Binder swaps against a MobA/MobL domain protein

The target was a MobA/MobL protein domain-containing protein from Anaerolineae, possibly a single domain of it. The site combined a set of strands, the helices and loops around them, and a helical stretch near the C-terminus.

Target sequence: MKKHALVCNLLFKLDNGKSRRYMVDMLKYLQFREDRNQPAPQVSRNRWVDRGLGRHYKAITKSLTEMAKDHTNRDEVLLRMMVVSPHPNLMKHLPASRRRRVLHQLTESMMENFFTSQNLSVPEYSYVIHDPQTDDDNQRLHSHVIFPATTPDMDGRRHYDIRRKQMPQFHKERDRTITQVLSRYLGTERVVEIDNDLLTDAEKEAREKAKTIPNDINDLNQWFDMS

The starting design was an 84-residue minibinder with four helices: SEKLDRIKARIKEILSSLPLGTPEYNSVLELMMLLLASKAESPIFSKEEKREIFDFAMSLVERAAYVSDKANEALEKIFEARSS

Backbone model:
């Protein structure tokens, strides 16, 4: 399988008391993550792009809690979280002034494509963009998207079946979305060309060595500490 | 702390040798998340250091094309450890 020029992952949390505390604290963390002087910029509270859940972690919490009001067991999904993180070597081909706008388009197109490809309405969502101040080797422009597991159907009923079984479709739409959006700026041929250039022989050798890392936690700790 | 900085640097070194978006990267990420969860539960780290472990773990998840159920559970454990 080719490298994924759009790093895009999807997580979910089942509804229970622990997950509800996690939700509130995580939303607060995402809202204030880039601010070391808490809550020094009141601007941080307006960082969320609102597509139906709210502009503030408290409003998003209220919306998700209301959507979950009839949940009675641990099998119901409280929320989903998606990260959209385009590969920095791909983003380098865009003018720096355009990268944030492209991330907005990638984020919203991913939501559109994932749901409409399944003949579903796009649910209410909110997202925040994190833009590291430096060109750190390990830092990159990305978004965090928050949405419920449910989406309204044509009759206004909420659909509750967005689960792990949609992951193959999610990956397909991720790959389509990166091509769709970035082709508008770079052309399809160029996007394919950049994606093909991302692997080296040294990386192939490193991948073989990665197979030797222990998978038992006690062995893993011992292996790591011996370095 | 110096110990935590060495842990973070070592994990970055391990992951940086792998191409992003590959199954190998995702598998090693899962292992590094399990490792970080184990470290976050250790009493040798202060509350401030446990917060740093979480911030670092979150930065790794943000770079991943896929986060396994085990990696997600590890992240939750790290998050809980920073709160206790």
């Amino acid at each position: 399988m080719k490298k994924h020029a759009l790093v895009c992952n999807l997580l979910f949390k089942l509804d229970n008391g622990k997950s509800r505390r996690y939700m509130v604290d995580m939303l607060k963390y995402l809202q204030f993550r880039e601010d070391r002087n808490q809550p020094a910029p009141q601007v941080s509270r307006n960082r969320w792009v609102d597509r139906g859940l709210g502009r503030h972690y408290k409003a998003i919490t209220k919306s998700l809690t209301e959507m979950a009001k009839d949940h009675t067991n641990r099998d119901e999904v409280l929320l989903r979280m998606m990260v959209v993180s385009p590969h920095p070597n791909l983003m380098k081909h865009l003018p720096a002034s355009r990268r944030r706008r492209v991330l907005h388009q990638l984020t919203e197109s991913m939501m559109e494509n994932f749901f409409t490809s399944q003949n579903l309405s796009v649910p209410e969502y909110s997202y925040v963009i994190h833009d590291p101040q430096t060109d750190d080797d390990n830092q990159r422009l990305h978004s965090h998207v928050i949405f419920p597991a449910t989406t309204p159907d044509m009759d206004g009923r909420r659909h509750y079946d967005i689960r792990r079984k949609q992951m193959p479709q999610f990956h397909k739409e991720r790959d389509r979305t990166i091509t769709q959006v970035l082709s508008r700026y770079l052309g399809t041929e160029r996007v394919v060309e950049i994606d093909n250039d991302l692997l080296t022989d040294a990386e192939k050798e490193a991948r073989e060595k990665a197979k030797t890392i222990p998978n038992d936690i006690n062995d893993l700790n011992q292996w790591f500490d011996m370095s | 702390s110096e110990k935590l900085d060495r842990i973070k640097a070592r994990i970055k070194e391990i992951l940086s040798s792998l191409p992003l978006g590959t199954p190998e990267y995702n598998s090693v990420l899962e292992l590094m998340m399990l490792l970080l969860a184990s470290k976050a539960e250790s009493p040798i780290f202060s509350k401030e250091e446990k917060r740093e472990i979480f911030d670092f773990a979150m930065s790794l998840v943000e770079r991943a094309a896929y986060v396994s159920d085990k990696a997600n559970e590890a992240l939750e454990k790290i998050f809980e450890a920073r709160s206790s």

Every complex described here was modelled, and every outcome was a prediction rather than a measurement. Each variant was built on the running best and compared with it.

Ser59→Asp changed a binder helix 3 residue that grazed target Arg33. Predicted affinity fell. The variant had no reliable pose, so the contacts could not explain why an acid fared poorly beside an arginine.

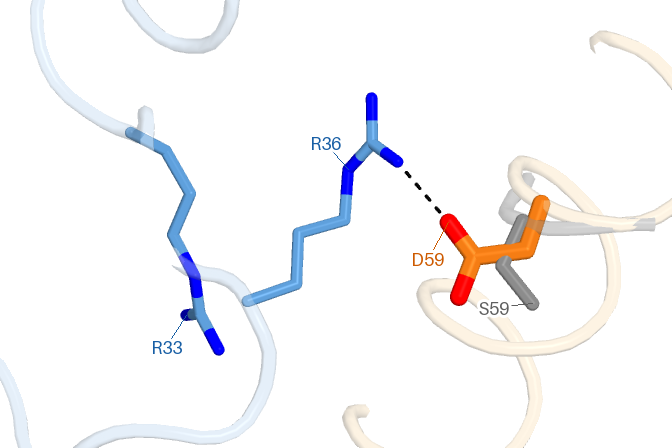
Ser59→Asp near target Arg33 and Arg36, with the old side chain gray, the new one orange and target residues blue. Throughout, dashed lines are the polar contacts of just the one model drawn; a bond that most other predictions lack is treated as absent in the text.

In Met32→Gln + Leu75→Gly, the helix 2 methionine had brushed target Leu220 and Trp223, and the helix 4 leucine target Tyr22. The variant ranked far lower and could not be placed confidently. Both swaps removed hydrophobic bulk that may have supported the binder's fold.

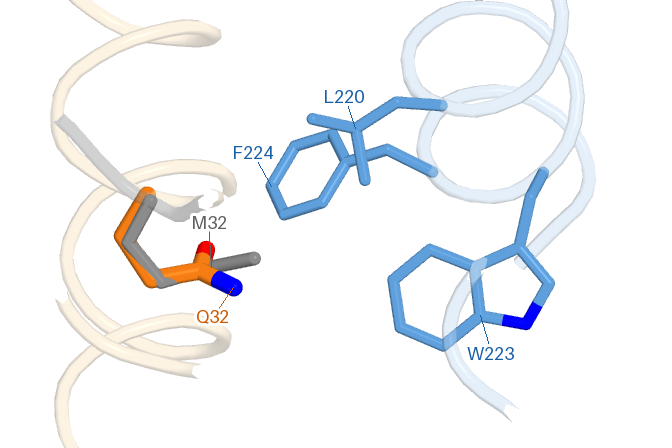
Met32→Gln overlaid on the earlier pose, with target Leu220, Trp223 and Phe224.

Ile11→Thr replaced a helix 1 side chain resting on target Phe224. Predicted affinity was about the same. Threonine hardly reached the ring, but binder Met32 now packed against it and target Leu220, perhaps compensating.

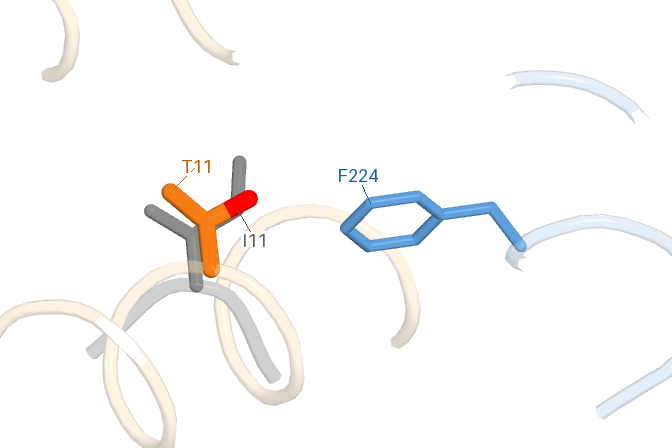
Ile11→Thr beside target Phe224.

Glu80→Thr, in helix 4, removed a salt bridge to target Lys18. The ranking barely moved. Threonine found no lasting partner, suggesting that this ion pair contributed little.

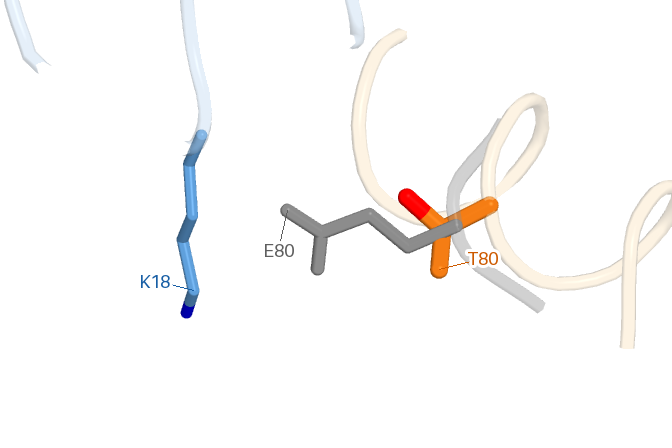
Glu80→Thr beside target Lys18.

For Arg10→Asn + Arg82→Phe, the helix 1 arginine had packed on target Phe224 and hydrogen-bonded to Ser227, while the helix 4 arginine skimmed target Asp25. Predicted affinity held level. Asn10 kept only Phe224 and Phe82 made no steady contact, so neither charge seemed essential.

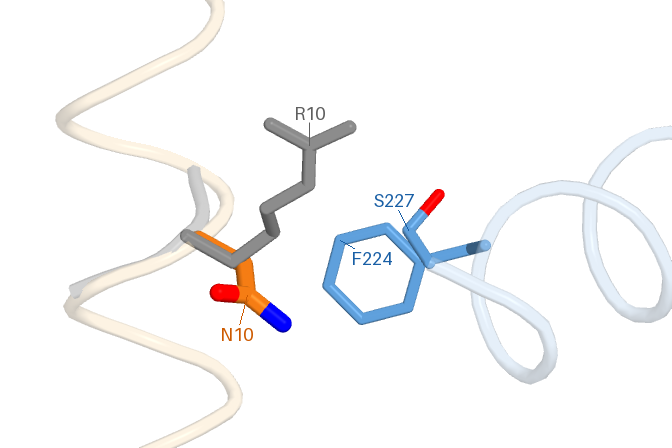
Arg10→Asn with target Phe224 and Ser227.

Arg10→Thr replaced the same arginine alone. This variant ranked about level too. Threonine still met target Phe224, and the Ser227 bond again appeared dispensable.

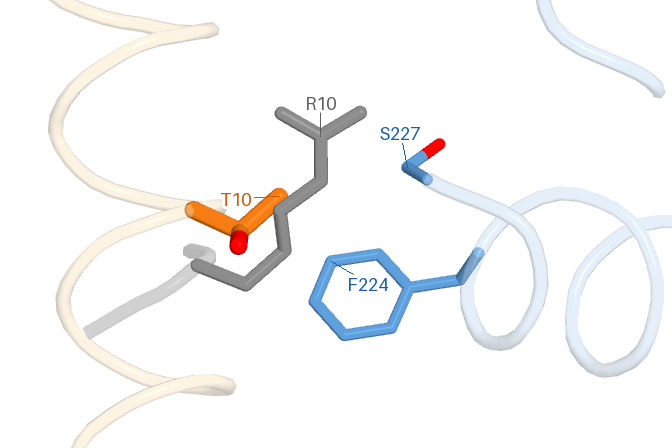
Arg10→Thr with target Phe224 and Ser227.

Leu20→Gln + Arg63→Gln changed a loop leucine lying on target His87 and a helix 3 arginine hydrogen-bonded to target Asn138 and Arg140. Predicted affinity rose, and both swaps were carried forward. Gln20 packed on target His4 and bonded to it through the backbone, while Gln63 stayed against Arg140. Removing a positive charge beside that arginine may have helped, though neither swap was tested alone.

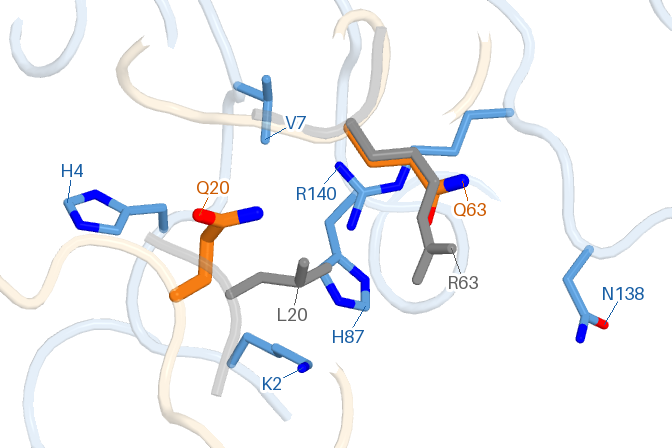
Leu20→Gln + Arg63→Gln with target Lys2, His4, Val7, His87, Asn138 and Arg140.

Ile11→Phe + Gly21→His enlarged the isoleucine on target Phe224 and a loop glycine just touching target His4. The ranking was essentially unchanged. The pose shifted, with Phe11 on target Leu220 and His21 against target Lys3 and His4, bonded to the Lys3 backbone. Packing lost by binder Arg10, Ile14 and Leu18 may have offset these gains.

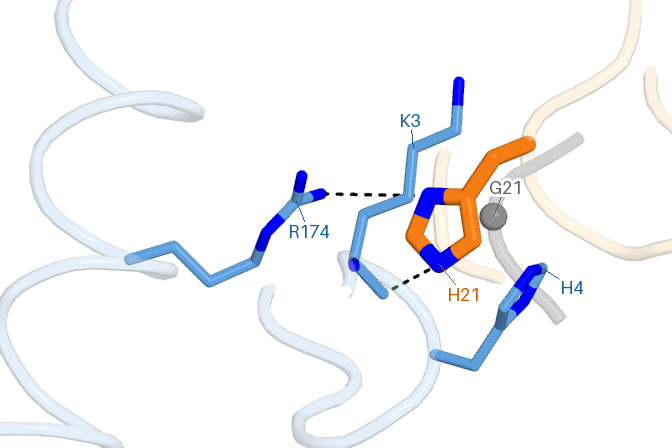
Gly21→His with target Lys3, His4 and Arg174.

In Gln63→Lys + Phe79→Tyr, the glutamine had rested on target Arg140, and the helix 4 phenylalanine among target Tyr22, Asp25, Met26 and Tyr29. Predicted affinity was far lower, and no dependable pose emerged. Lysine restored a positive charge near Arg140, and tyrosine added a hydroxyl to a largely hydrophobic contact; either could have been costly.

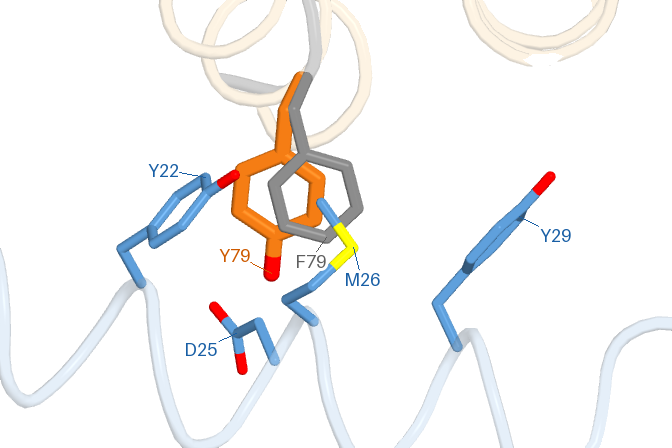
Phe79→Tyr overlaid on the earlier pose, with target Tyr22, Asp25, Met26 and Tyr29.

Leu18→Ile reshaped a loop residue packed against target Ala206, Arg207 and Ala210. It ranked lower. Isoleucine kept only Ala206, and binder Pro19 and Thr22 also left Arg207. Branching closer to the backbone probably suited this loop less well.

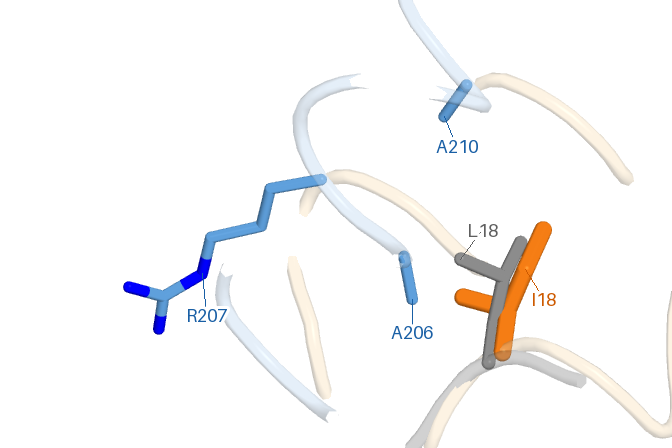
Leu18→Ile with target Ala206, Arg207 and Ala210.

Ala64→Ser + Glu76→Asn changed a loop alanine whose backbone bonded to target Asn9, and a helix 4 glutamate that paired with target Lys13 and touched Tyr22. Predicted affinity was higher, making this the running best. Ser64 kept the backbone bond. Asn76 hydrogen-bonded to Tyr22 and the backbone of target Phe12, while binder Glu80 took over Lys13. The short amide, able to donate and accept hydrogen bonds, plausibly fitted this strand edge, although Ser64 may have contributed.

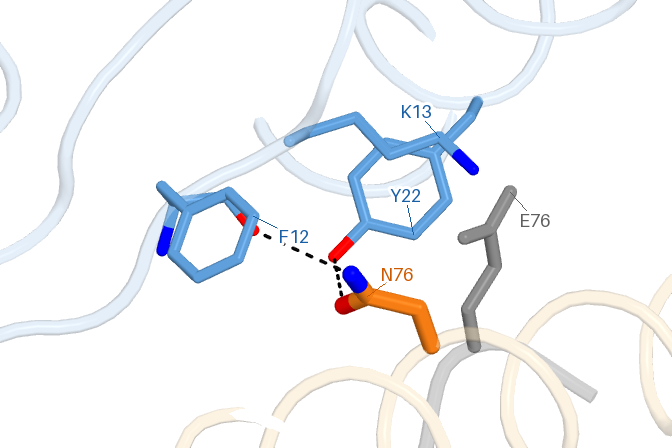
Glu76→Asn with target Phe12, Lys13 and Tyr22.

Val61→Tyr + Asn76→Gly replaced that asparagine and a helix 3 valine that touched target Leu11 and bonded to Asn9 through its backbone. Predicted affinity fell sharply. Tyr61 kept those contacts and reached target Val83, but Gly76 held nothing, and binder Asp69 and Asn72 lost their packing on target Phe12. Losing the amide and loosening helix 4 was a likely cause, though the bulky tyrosine could not be excluded.

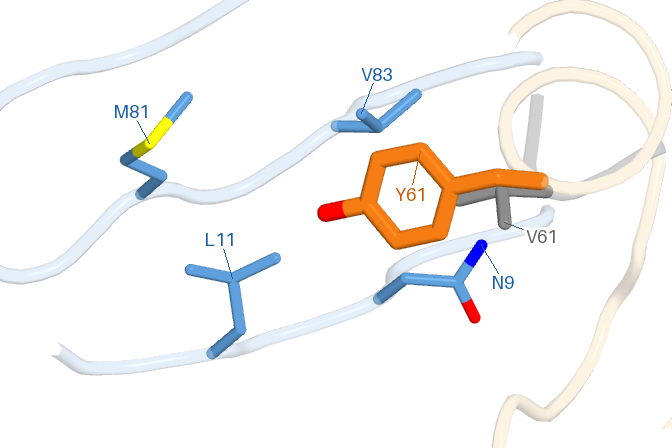
Val61→Tyr with target Asn9, Leu11, Met81 and Val83.

Asp69→Asn + Asn72→Leu altered helix 4, where both residues lay on target Phe12; Asn72 also touched Leu11 and bonded to the Phe12 backbone. The variant ranked far lower, with its placement uncertain. Leucine's side chain cannot hydrogen-bond, and neutralizing Asp69 removed a potential partner for target Arg164, so either swap might have mattered.

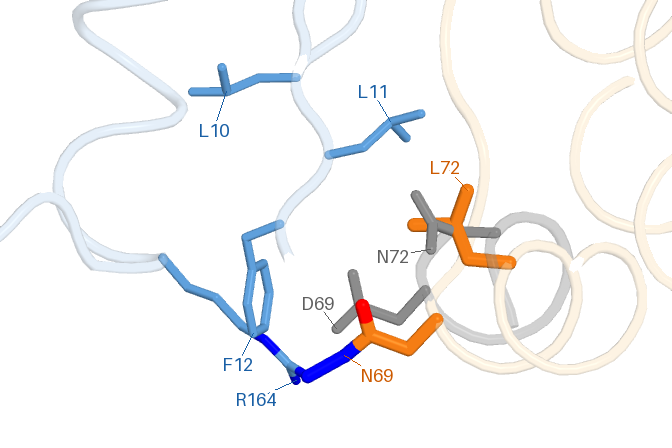
Asp69→Asn + Asn72→Leu with target Leu10, Leu11, Phe12 and Arg164.

Leu31→Gln put a polar side chain where helix 2 met target Ile213, Asn215 and Leu220. Predicted affinity rose, and the swap was kept. The pose shifted: Gln31 and binder Met32 settled on target Ile217, and binder Lys12 reached target Asn138. The benefit may have come from this rearrangement, since no new hydrogen bond at Gln31 explained it.

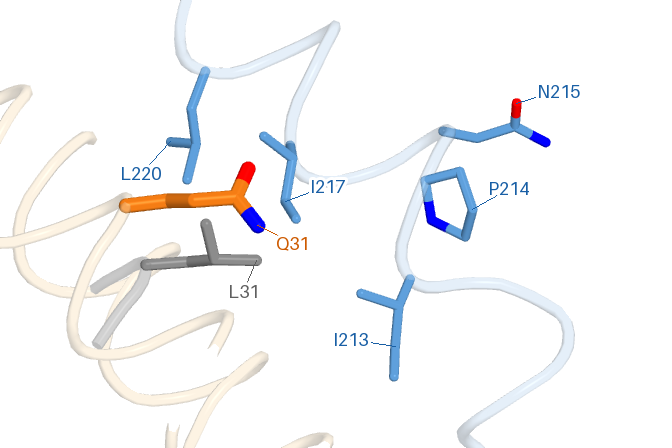
Leu31→Gln with target Ile213, Pro214, Asn215, Ile217 and Leu220.

Val67→Met lengthened a loop residue lying on target Asn9 and Leu11. It ranked higher and became the running best. Methionine retained both contacts and added a backbone hydrogen bond to Asn9. Its flexible, unbranched side chain may have let the loop sit closer to the strand.

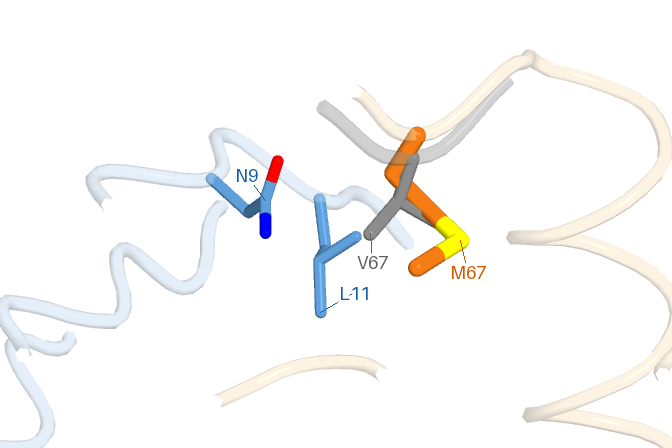
Val67→Met with target Asn9 and Leu11.

In Ile7→Gln + Gln20→Arg, the helix 1 isoleucine had packed on target Phe224 and the loop glutamine on target His4. Predicted affinity was much lower. The pose moved, leaving Gln7 on Phe224 but Arg20 against target Arg140. Repulsion between the arginines was a plausible cause, as was the more polar cover on Phe224.

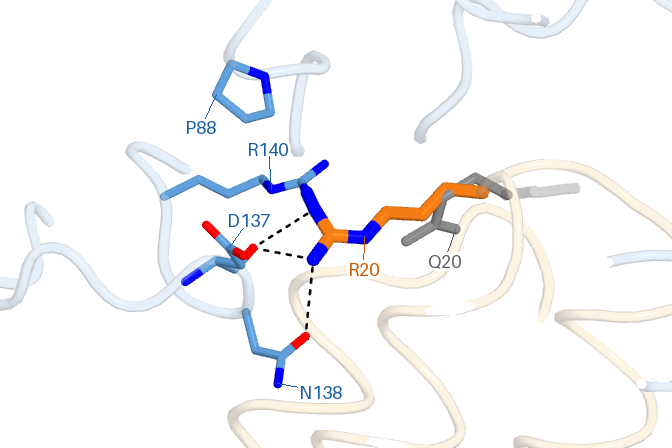
Gln20→Arg, with the old binder overlaid on the new pose, near target Pro88, Asp137, Asn138 and Arg140.

Tyr66→Phe + Asn72→Ser changed a loop tyrosine touching target Lys3 and His171, and the asparagine on target Leu11 and Phe12. The variant ranked far lower. Phe66 traded Lys3 for target Met167, while Ser72 preserved the asparagine's contacts, including the hydrogen bond. Binder residues 16 to 18 lost contacts with target Glu203, Ala206 and Arg207, but the local changes did not readily explain so large a drop.

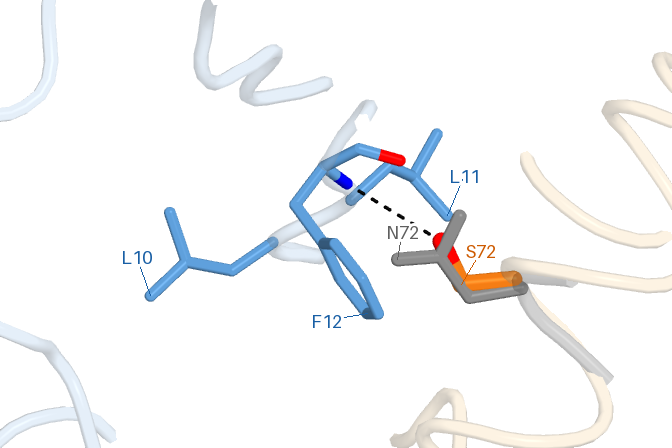
Asn72→Ser with target Leu10, Leu11 and Phe12.

The best design overall carried Leu20→Gln + Leu31→Gln + Arg63→Gln + Ala64→Ser + Val67→Met + Glu76→Asn. Its predicted affinity was far higher than the starting design's, and its interface was modelled with confidence.

Final sequence: SEKLDRIKARIKEILSSLPQGTPEYNSVLEQMMLLLASKAESPIFSKEEKREIFDFAMSLVEQSAYMSDKANEALNKIFEARSS

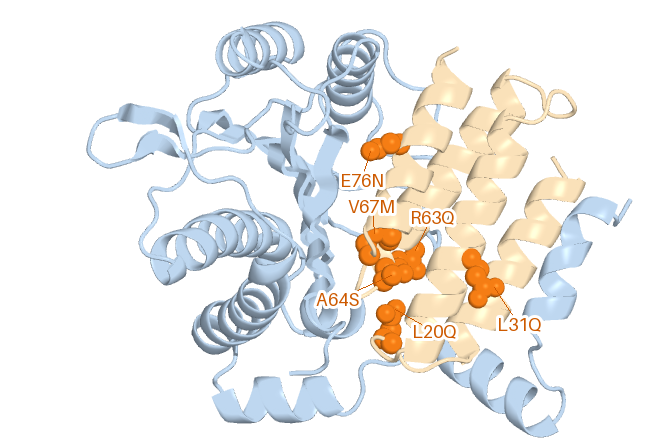
The final complex, with the target pale blue, the binder pale orange and side chains that differ from the start as orange spheres.

The predictions favored a binder that followed the target strand from Asn9 to Lys13. Binder Val61, Ser64 and Met67 offered backbone hydrogen bonds to Asn9, with methionine preferred over valine at 67. Asparagines at 72 and 76 bonded to the target Phe12 backbone, and Asp69 paired with target Arg164. Binder Phe54 and Phe79 covered target Met26 and Tyr29, while Asp55 and Glu62 met target Arg33 and Arg36. Hydrophobic residues at binder positions 7, 28, 32 and 35 covered the target patch from Ile217 to Phe224, though these last groups of contacts were mostly not tested singly. Glutamine was favored at 31, and binder positions 10, 11 and 80 tolerated change.

The predictions disfavored aspartate at binder position 59 and isoleucine at 18. On the weaker evidence of paired swaps, they also favored neutral amides over positive charges at 20 and 63, given the nearby target Arg140, and argued against glycine in helix 4 or replacing Tyr66, Asn72 or Phe79.